User: A histidine on a helix of CopZ, a bacterial copper chaperone, stands out in the site facing this antibody Fv. How does the antibody meet it?

Target: MKTDIIEVDGMTCGHCKSSVEGALTSLNGVSKAEVNLDAKNVTVEYDENMVEVSKMKTEIEDQGFDPK

Starting VH and VL: VH: QVQLVQSGAEVKKPGASVKVSCKGSGYKAPFYFIHWVRQAPGQRLEWIGEILGVLGITKYNQKFKGRVTLTVDISASTAYMELSSLRSEDTAVYYCARNGGARGGGTSLTIWGQGTLVTVSS VL: DVVMTQSPLSLPVTPGEPASISCRSSQSLVHSGGDEVLNWYLQKPGQSPQLLIYGIFDLFSGVPDRFSGSGSGTDFTLKISRVEAEDVGVYYCMQFSDDQSTFGQGTKVEIK

The two are predicted to dock like this:
Amino acid sequence: MKTDIIEVDGMTCGHCKSSVEGALTSLNGVSKAEVNLDAKNVTVEYDENMVEVSKMKTEIEDQGFDPK
Amino acid sequence: QVQLVQSGAEVKKPGASVKVSCKGSGYKAPFYFIHWVRQAPGQRLEWIGEILGVLGITKYNQKFKGRVTLTVDISASTAYMELSSLRSEDTAVYYCARNGGARGGGTSLTIWGQGTLVTVSS
Amino acid sequence: DVVMTQSPLSLPVTPGEPASISCRSSQSLVHSGGDEVLNWYLQKPGQSPQLLIYGIFDLFSGVPDRFSGSGSGTDFTLKISRVEAEDVGVYYCMQFSDDQSTFGQGTKVEIK
């Protein structure tokens, strides 16, 4: 299990937070996703053998946000 | 092509219930909020509530106080609004709408269904 | 409850003239990220509403640049620099707080 922080532009409200957290936690291997709107990032806990950060970034982009 | 297609017009009697469907296509439906908005004849738009299918999150306009239930069938990419204990003042066009994600944040309604007329008459 | 108050409620215009619509909220519009959350919609006759402006200032895709939004706090404005016949309809401002979304009364724009 690893923990990473993904910087994300464009998350401005609780709806953004819920959508991103829902999309990430629906991925196999992601156990936790917690958006911090003030810091403009998401903290993820995941099994690095099941999912890569690049896949998480793709899911965030699919919602229209800009992961760094 | 992102679309929301709603079920057809309904005529109901006072005291009955109505369930309006909103089928989404062209996007990953459970990851977006679906909002419901109505418009009585000659009146302003009125927000009813919202639902995020993937997390089961709902919020409702307090005006409706337990008369409205929002659900999502994830496998069918379809949102539903059920309004119970219908009254004549519930006669309106009911719209579903999807939020825009990053474009407009979570509160902008970028895709709208065509509307469903619900008529409540005795 | 956040009450949204629009003025004017009726706005007859001549094509080519500017138009301005005011929207006032009963309390300041602020959310977790510090950004104000106010959107503008146009409902053309017989149509579903369509988004014009989101986040107070930003034009939605495909919206002509004769539309602009401004404001902060409790006072917001939609401007049309040169009204065209296709701009007729009812304009709504909309806010969303943590628990609710509310619309203004609408401003009916008509050709005079």
């Amino acid at each position: 299990m690893k923990t990473d922080i993904i910087e994300v532009d464009g998350m401005t409200c609780g709806h953004c937070k819920s959508s991103v957290e829902g999309a990430l936690t629906s991925l196999n291997g992601v156990s936790k996703a917690e958006v911090n709107l003030d810091a403009k990032n998401v903290t993820v806990e995941y099994d690095e053998n099941m999912v890569e950060v690049s896949k998480m970034k793709t899911e965030i982009e699919d919602q229209g946000f800009d992961p760094k | 092509q992102v679309q929301l297609v709603q079920s057809g017009a309904e005529v109901k009697k006072p005291g009955a219930s109505v369930k309006v469907s909103c089928k989404g296509s062209g996007y990953k439906a459970p990851f977006y909020f679906i909002h419901w908005v109505r418009q009585a004849p000659g009146q302003r738009l009125e927000w009813i509530g919202e639902i995020l299918g993937v997390l089961g999150i709902t919020k409702y306009n307090q005006k409706f106080k337990g008369r409205v239930t929002l659900t999502v069938d994830i496998s069918a990419s379809t949102a539903y609004m059920e309004l119970s204990s219908l009254r004549s003042e519930d006669t309106a066009v009911y719209y579903c709408a999807r939020n825009g994600g990053a474009r407009g944040g979570g509160t902008s309604l970028t895709i709208w269904g065509q509307g469903t007329l619900v008529t409540v008459s005795s | 409850d956040v009450v949204m108050t629009q003025s004017p409620l009726s706005l007859p215009v001549t094509p080519g003239e500017p138009a301005s619509i005011s929207c006032r909220s009963s309390q300041s519009l602020v959310h977790s990220g510090g950004d104000e959350v106010l959107n503008w919609y146009l409902q053309k006759p017989g149509q579903s509403p369509q988004l014009l402006i989101y986040g107070i200032f930003d034009l939605f895709s495909g919206v002509p640049d004769r539309f602009s939004g401004s404001g902060s706090g409790t006072d917001f404005t939609l401007k049309i620099s040169r009204v065209e016949a296709e701009d007729v309809g009812v304009y709504y401002c909309m806010q969303f707080s943590d628990d609710q979304s509310t619309f203004g009364q609408g401003t009916k724009v008509e050709i005079k």

Advisor: Numbering sequentially along each chain, that is CopZ His15. VH Glu50 hydrogen-bonds to it, while VH Phe33 and VL Phe96 lie against it. The VH loops also cover the helix from Ser18 to Ser26 and a second CopZ stretch, Glu59 to Phe65. All structures and binding changes here are computed rather than measured.

User: With that design as the template, what does VH p.Tyr32Gly/p.Ala102Ser do?

Advisor: Tyr32, in CDR-H1, hydrogen-bonds to the backbone of CopZ Asp62 and rests on Gln63; Ala102, in CDR-H3, meets CopZ Gly64 and Phe65. The mutant is predicted to bind more weakly. It has no reliable pose. Glycine removes both ring and hydroxyl, a plausible cost, but either mutation could be responsible.

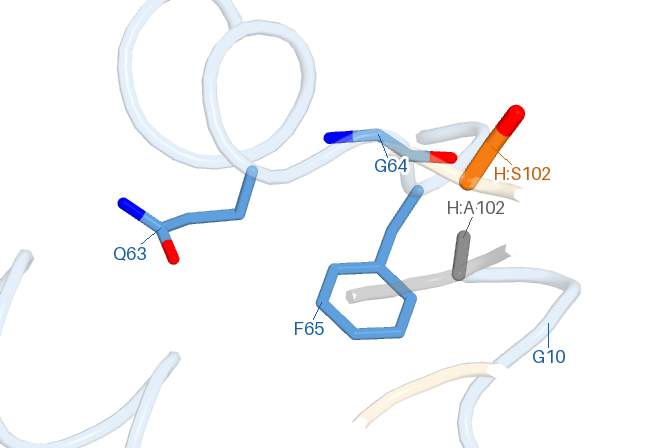
VH p.Ala102Ser is overlaid on the template's pose near CopZ Gln63, Gly64 and Phe65, with the old side chain gray, the new orange and target residues blue. These views use one predicted model apiece and draw its polar contacts as dashes; the description keeps to bonds found in a majority of the models.

User: What about VH p.Glu50Asp?

Advisor: Glu50 is the CDR-H2 hydrogen-bond partner of CopZ His15. Shortening it is expected to reduce affinity. The mutant's placement is uncertain, but aspartate keeps the charge, suggesting that reach matters.

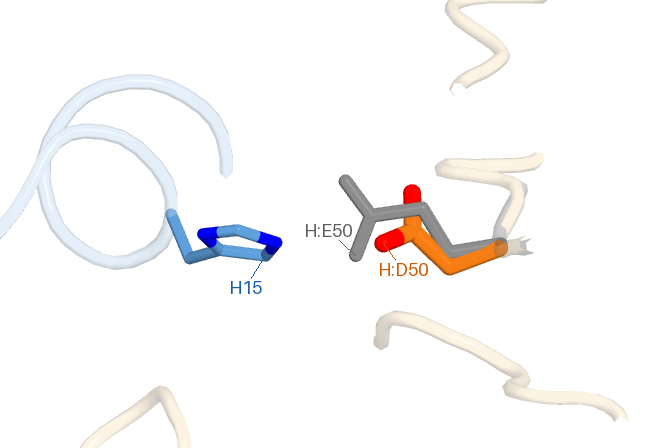
VH p.Glu50Asp is overlaid on the template's pose beside CopZ His15.

User: And VH p.Phe31Leu/p.Ile57Leu?

Advisor: Phe31, in CDR-H1, lies on CopZ Ala23 and Ser26, and its backbone hydrogen-bonds to Ser19. Ile57, in CDR-H2, grazes CopZ Ser18. This pair is predicted to bind more tightly and becomes the template. Leu31 only brushes CopZ Gly22, Ala23, Ser26, Glu59 and Gln63, while Leu57 still grazes Ser18. These light contacts do not explain the gain.

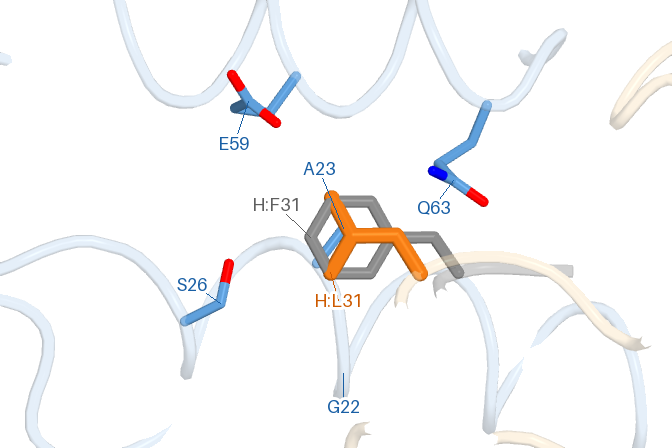
VH p.Phe31Leu appears with CopZ Gly22, Ala23, Ser26, Glu59 and Gln63.

User: How does VH p.Leu55Thr fare?

Advisor: Leu55, in CDR-H2, covers CopZ Ser18 and Gly22. Threonine is expected to reduce affinity. It just skims Gly22, and VH Tyr32 stops resting on CopZ Gln63. Gains elsewhere, including a salt bridge from VH Lys28 to CopZ Asp62, apparently fail to compensate. Glycine leaves a flat patch on the helix that the longer, nonpolar leucine probably covers better.

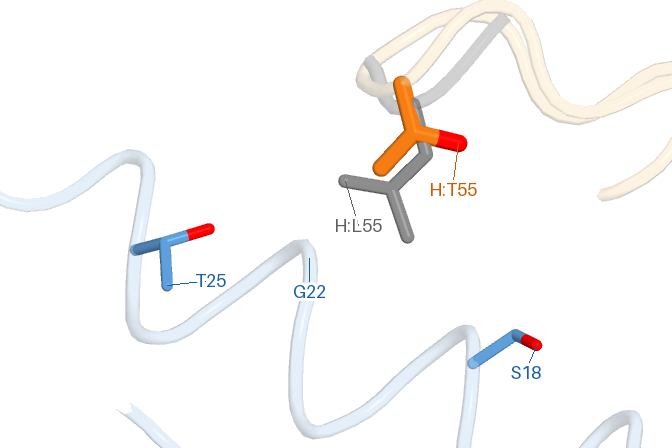
VH p.Leu55Thr is shown with CopZ Ser18, Gly22 and Thr25.

User: What happens with VH p.Glu50Arg/p.Gly105Trp?

Advisor: Glu50 bonds to CopZ His15, and Gly105, in CDR-H3, lightly touches CopZ Phe65. The prediction is that this mutant binds far more weakly. No dependable pose emerges. Arginine replaces a hydrogen-bond acceptor with a long cation, and tryptophan may crowd the loop; their effects cannot be separated.

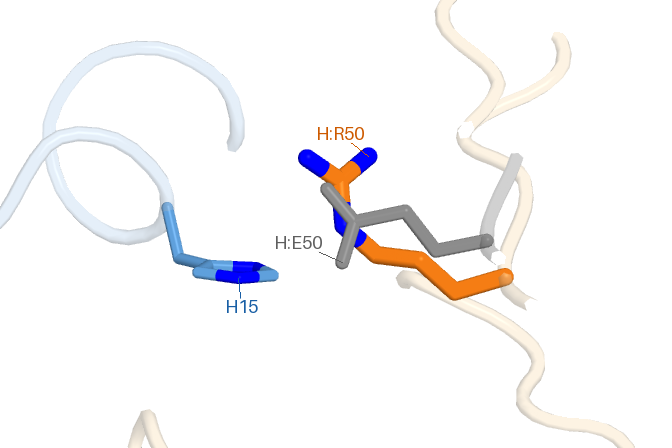
VH p.Glu50Arg is drawn beside CopZ His15.

User: And VH p.Glu50Thr/p.Val54His?

Advisor: Along with the partner of CopZ His15, this changes Val54, which sits on CopZ Gly22. Together they are expected to reduce affinity sharply. The pose is again uncertain. Threonine may be too short to reach His15, and histidine may suit the flat patch less well than valine.

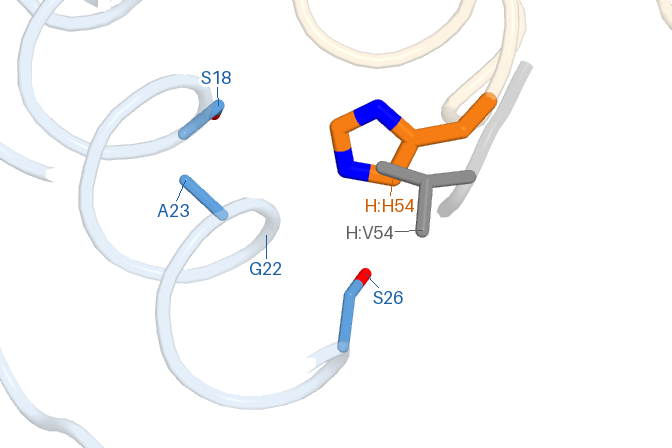
VH p.Val54His appears with CopZ Ser18, Gly22, Ala23 and Ser26.

User: What does VH p.Asn99Ala do?

Advisor: Asn99, in CDR-H3, makes only glancing contact with CopZ Ser19. With alanine, the Fv is predicted to bind more tightly, so this becomes the template. Ala99 has no persistent target contact, leaving the gain without a direct explanation. Removing a poorly satisfied amide might help the loop settle.

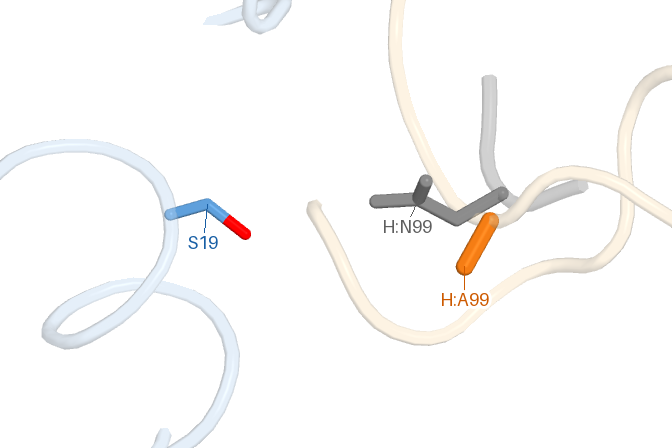
VH p.Asn99Ala is shown near CopZ Ser19.

User: And VH p.Gly104Leu, in the same loop?

Advisor: Gly104 has no lasting contact with CopZ. The mutant is predicted to bind much more weakly. Leucine makes none either, but the template's hydrogen bonds from the backbones of VH Leu31 and Gly101 to CopZ Gln63 disappear. Glycine may permit a loop shape that supports them.

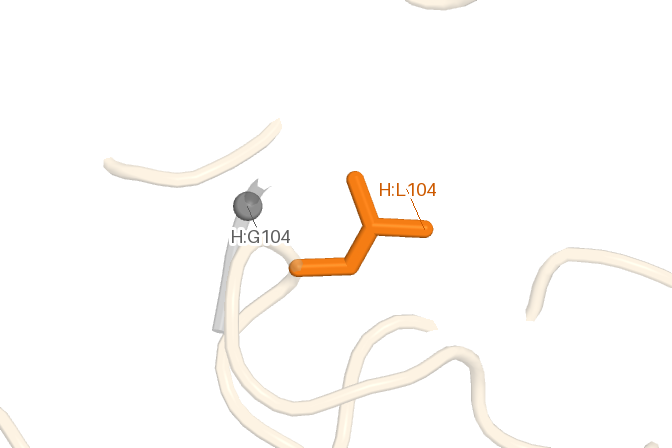
VH p.Gly104Leu is shown with no CopZ residue close enough to draw.

User: What about VH p.Ala102Gly with VL p.His31Ala?

Advisor: In this template VH Ala102 brushes CopZ Gln63 and Gly64, while VL His31, in CDR-L1, has no stable target contact. The combination is expected to reduce affinity. VH Gly102 gains a backbone-to-backbone hydrogen bond with Gln63, and VL Ala31 grazes CopZ Cys13, but VH Leu31 and Gly101 lose their bonds to Gln63. That looks like an unfavorable trade, though neither mutation can be singled out.

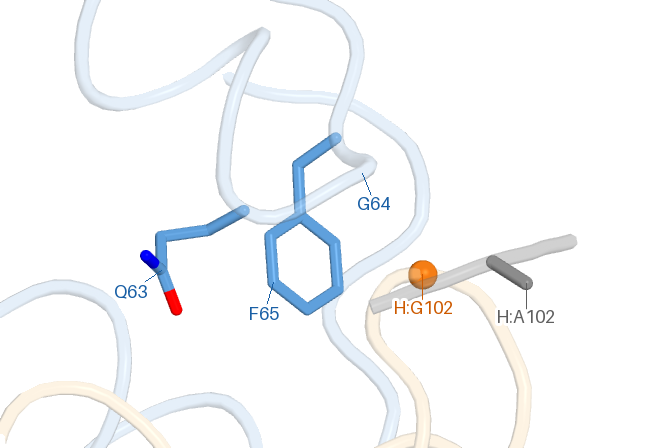
VH p.Ala102Gly appears near CopZ Gln63, Gly64 and Phe65, with the template overlaid on the mutant's pose.

User: How does VL p.Gly33Asn/p.Asp35Asn fare?

Advisor: Both CDR-L1 residues face Thr12 in a CopZ loop: Gly33 just reaches it, and Asp35 rests against it. The pair is expected to enhance affinity and joins the template. Both asparagines hydrogen-bond to the Thr12 backbone, and Asn35 keeps the close contact. An amide side chain can donate to a backbone carbonyl, which charged aspartate cannot, so added donors are a likely reason.

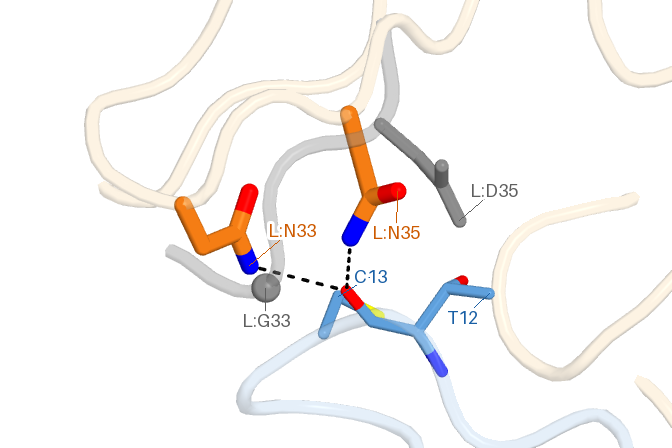
VL p.Gly33Asn/p.Asp35Asn is drawn with CopZ Thr12 and Cys13.

User: What happens with VH p.Phe33Trp/p.Ala102Gly?

Advisor: Phe33, in CDR-H1, lies against CopZ His15 and Ser18, and Ala102 skims CopZ Gln63 and Gly64. This mutant is predicted to bind far more weakly. Trp33 touches His15 and hydrogen-bonds to its backbone, while Gly102 brushes CopZ Glu61, Asp62 and Gly64. However, VH Glu50 no longer presses against His15, VL Asn35 loses its bond to CopZ Thr12, and the VH Gly101 bond shifts from Gln63 to Asp62. A larger ring, a looser loop or both may displace neighboring contacts.

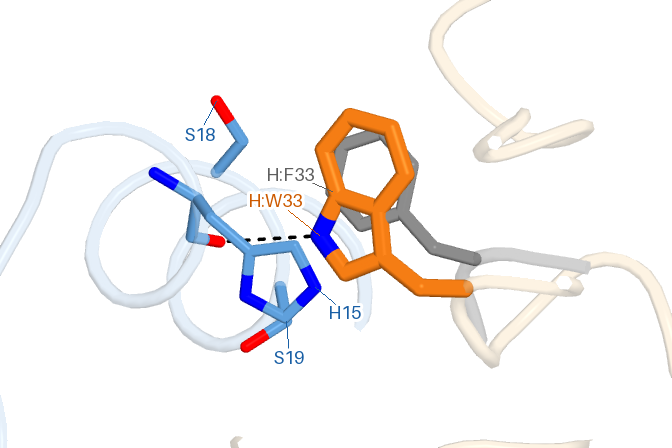
VH p.Phe33Trp is shown with CopZ His15, Ser18 and Ser19.

User: And VH p.Leu31Ser/p.Tyr32Phe?

Advisor: Leu31 bonds through its backbone to CopZ Gln63; Tyr32 rests on Gln63 and bonds to the backbone of CopZ Asp62. These mutations are expected to reduce affinity greatly. Ser31 keeps the backbone bond and meets CopZ Ala23, and VH Lys28 gains a salt bridge to CopZ Glu59. Phe32 lies on Asp62 and Gln63 but has no hydroxyl to donate. That missing bond is a plausible cause, although losing leucine may also matter.

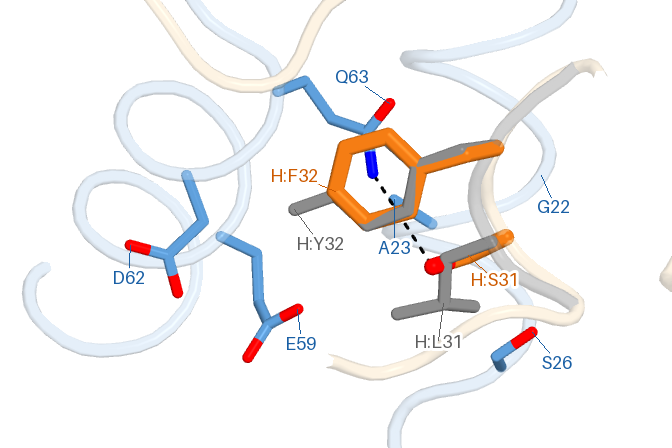
VH p.Leu31Ser/p.Tyr32Phe appears with CopZ Ala23, Glu59, Asp62 and Gln63.

User: What does VH p.Gly100Ser/p.Gly106Trp do?

Advisor: These CDR-H3 glycines touch CopZ lightly, Gly100 at Gln63 and Gly106 at His15, Cys16 and Phe65. With both replaced, the Fv is predicted to bind much more weakly. Trp106 nestles against CopZ His15, Cys16, Ser19 and Phe65, but Ser100 has no lasting contact, and VH Leu31 and Tyr32 lose their hold on CopZ Asp62 and Gln63. Added bulk may pry CDR-H1 away.

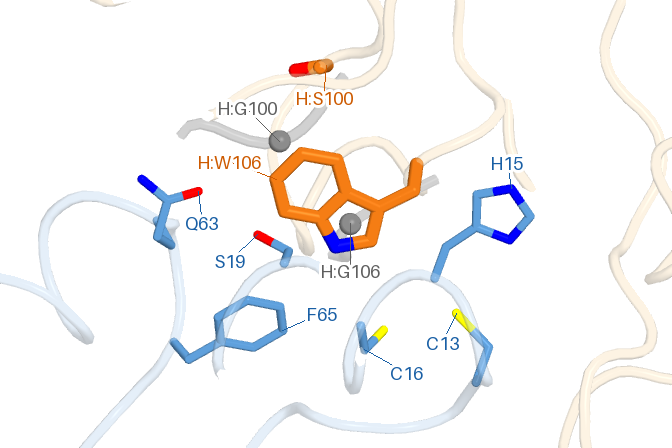
VH p.Gly100Ser/p.Gly106Trp is drawn with CopZ His15, Cys16, Ser19, Gln63 and Phe65.

User: What about VH p.Phe33Thr with VL p.Phe96His?

Advisor: VH Phe33 contacts CopZ His15 and Ser18, and VL Phe96, in CDR-L3, also flanks His15. Replacing both is expected to reduce affinity substantially. The mutant cannot be placed with confidence, but smaller, more polar residues probably dismantle the histidine's nonpolar surroundings.

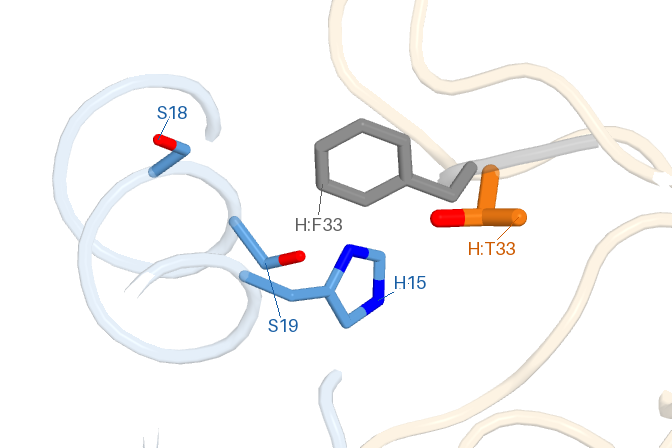
VH p.Phe33Thr appears beside CopZ His15, Ser18 and Ser19.

User: And VH p.Leu55Tyr?

Advisor: Leu55 still covers CopZ Ser18 and Gly22. The tyrosine mutant is predicted to bind far more weakly. It keeps both contacts and adds a hydrogen bond to the Gly22 backbone, but VL Asn35 loses its bond to CopZ Thr12. The ring may shift the whole Fv, though the contacts hardly explain so large a loss.

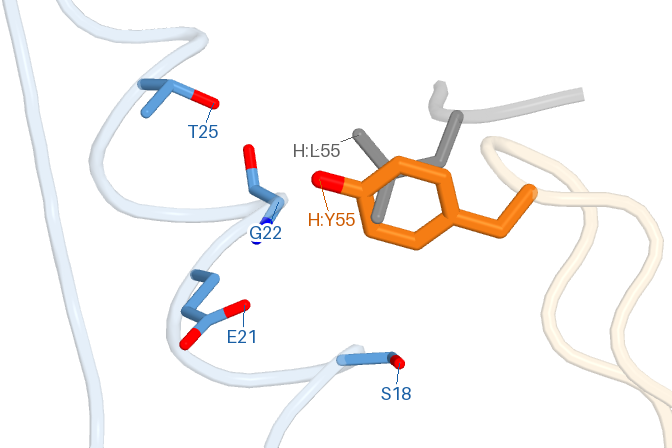
VH p.Leu55Tyr is shown with CopZ Ser18, Glu21, Gly22 and Thr25.

User: Which design comes out best overall?

Advisor: The template carrying VH p.Phe31Leu/p.Ile57Leu/p.Asn99Ala and VL p.Gly33Asn/p.Asp35Asn. It is predicted to bind far more tightly than the start, with moderate confidence in its modelled interface.

Final VH and VL: VH: QVQLVQSGAEVKKPGASVKVSCKGSGYKAPLYFIHWVRQAPGQRLEWIGEILGVLGLTKYNQKFKGRVTLTVDISASTAYMELSSLRSEDTAVYYCARAGGARGGGTSLTIWGQGTLVTVSS VL: DVVMTQSPLSLPVTPGEPASISCRSSQSLVHSNGNEVLNWYLQKPGQSPQLLIYGIFDLFSGVPDRFSGSGSGTDFTLKISRVEAEDVGVYYCMQFSDDQSTFGQGTKVEIK

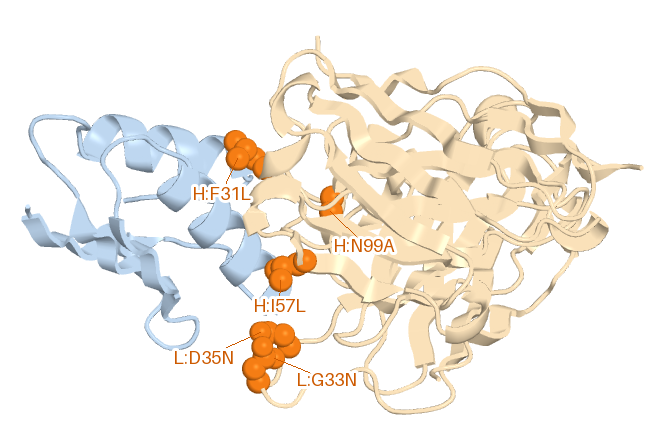
The final complex shows CopZ in pale blue and the Fv in pale orange, with side chains that differ from the start as orange spheres.

User: What does CopZ want from a binder?

Advisor: Around CopZ His15, the predictions favor phenylalanines at VH 33 and VL 96, plus an acceptor with glutamate's reach at VH 50. Over CopZ Ser18 and Gly22, they favor the aliphatic VH Leu52, Val54 and Leu55, although Leu52 is never varied. Exposed CopZ backbone suits side-chain donors: VH Tyr32 for Asp62, and VL Asn33 and Asn35 for Thr12. The backbones of VH Leu31 and Gly101 hold CopZ Gln63, apparently helped by small CDR-H3 residues such as Ala99 and Gly104.

The predictions disfavor shortening VH Glu50, putting threonine or tyrosine at VH 55, and adding bulk to CDR-H3. Preferences drawn from paired mutations are less certain. A new contact tends to bring no predicted benefit when established ones are lost elsewhere.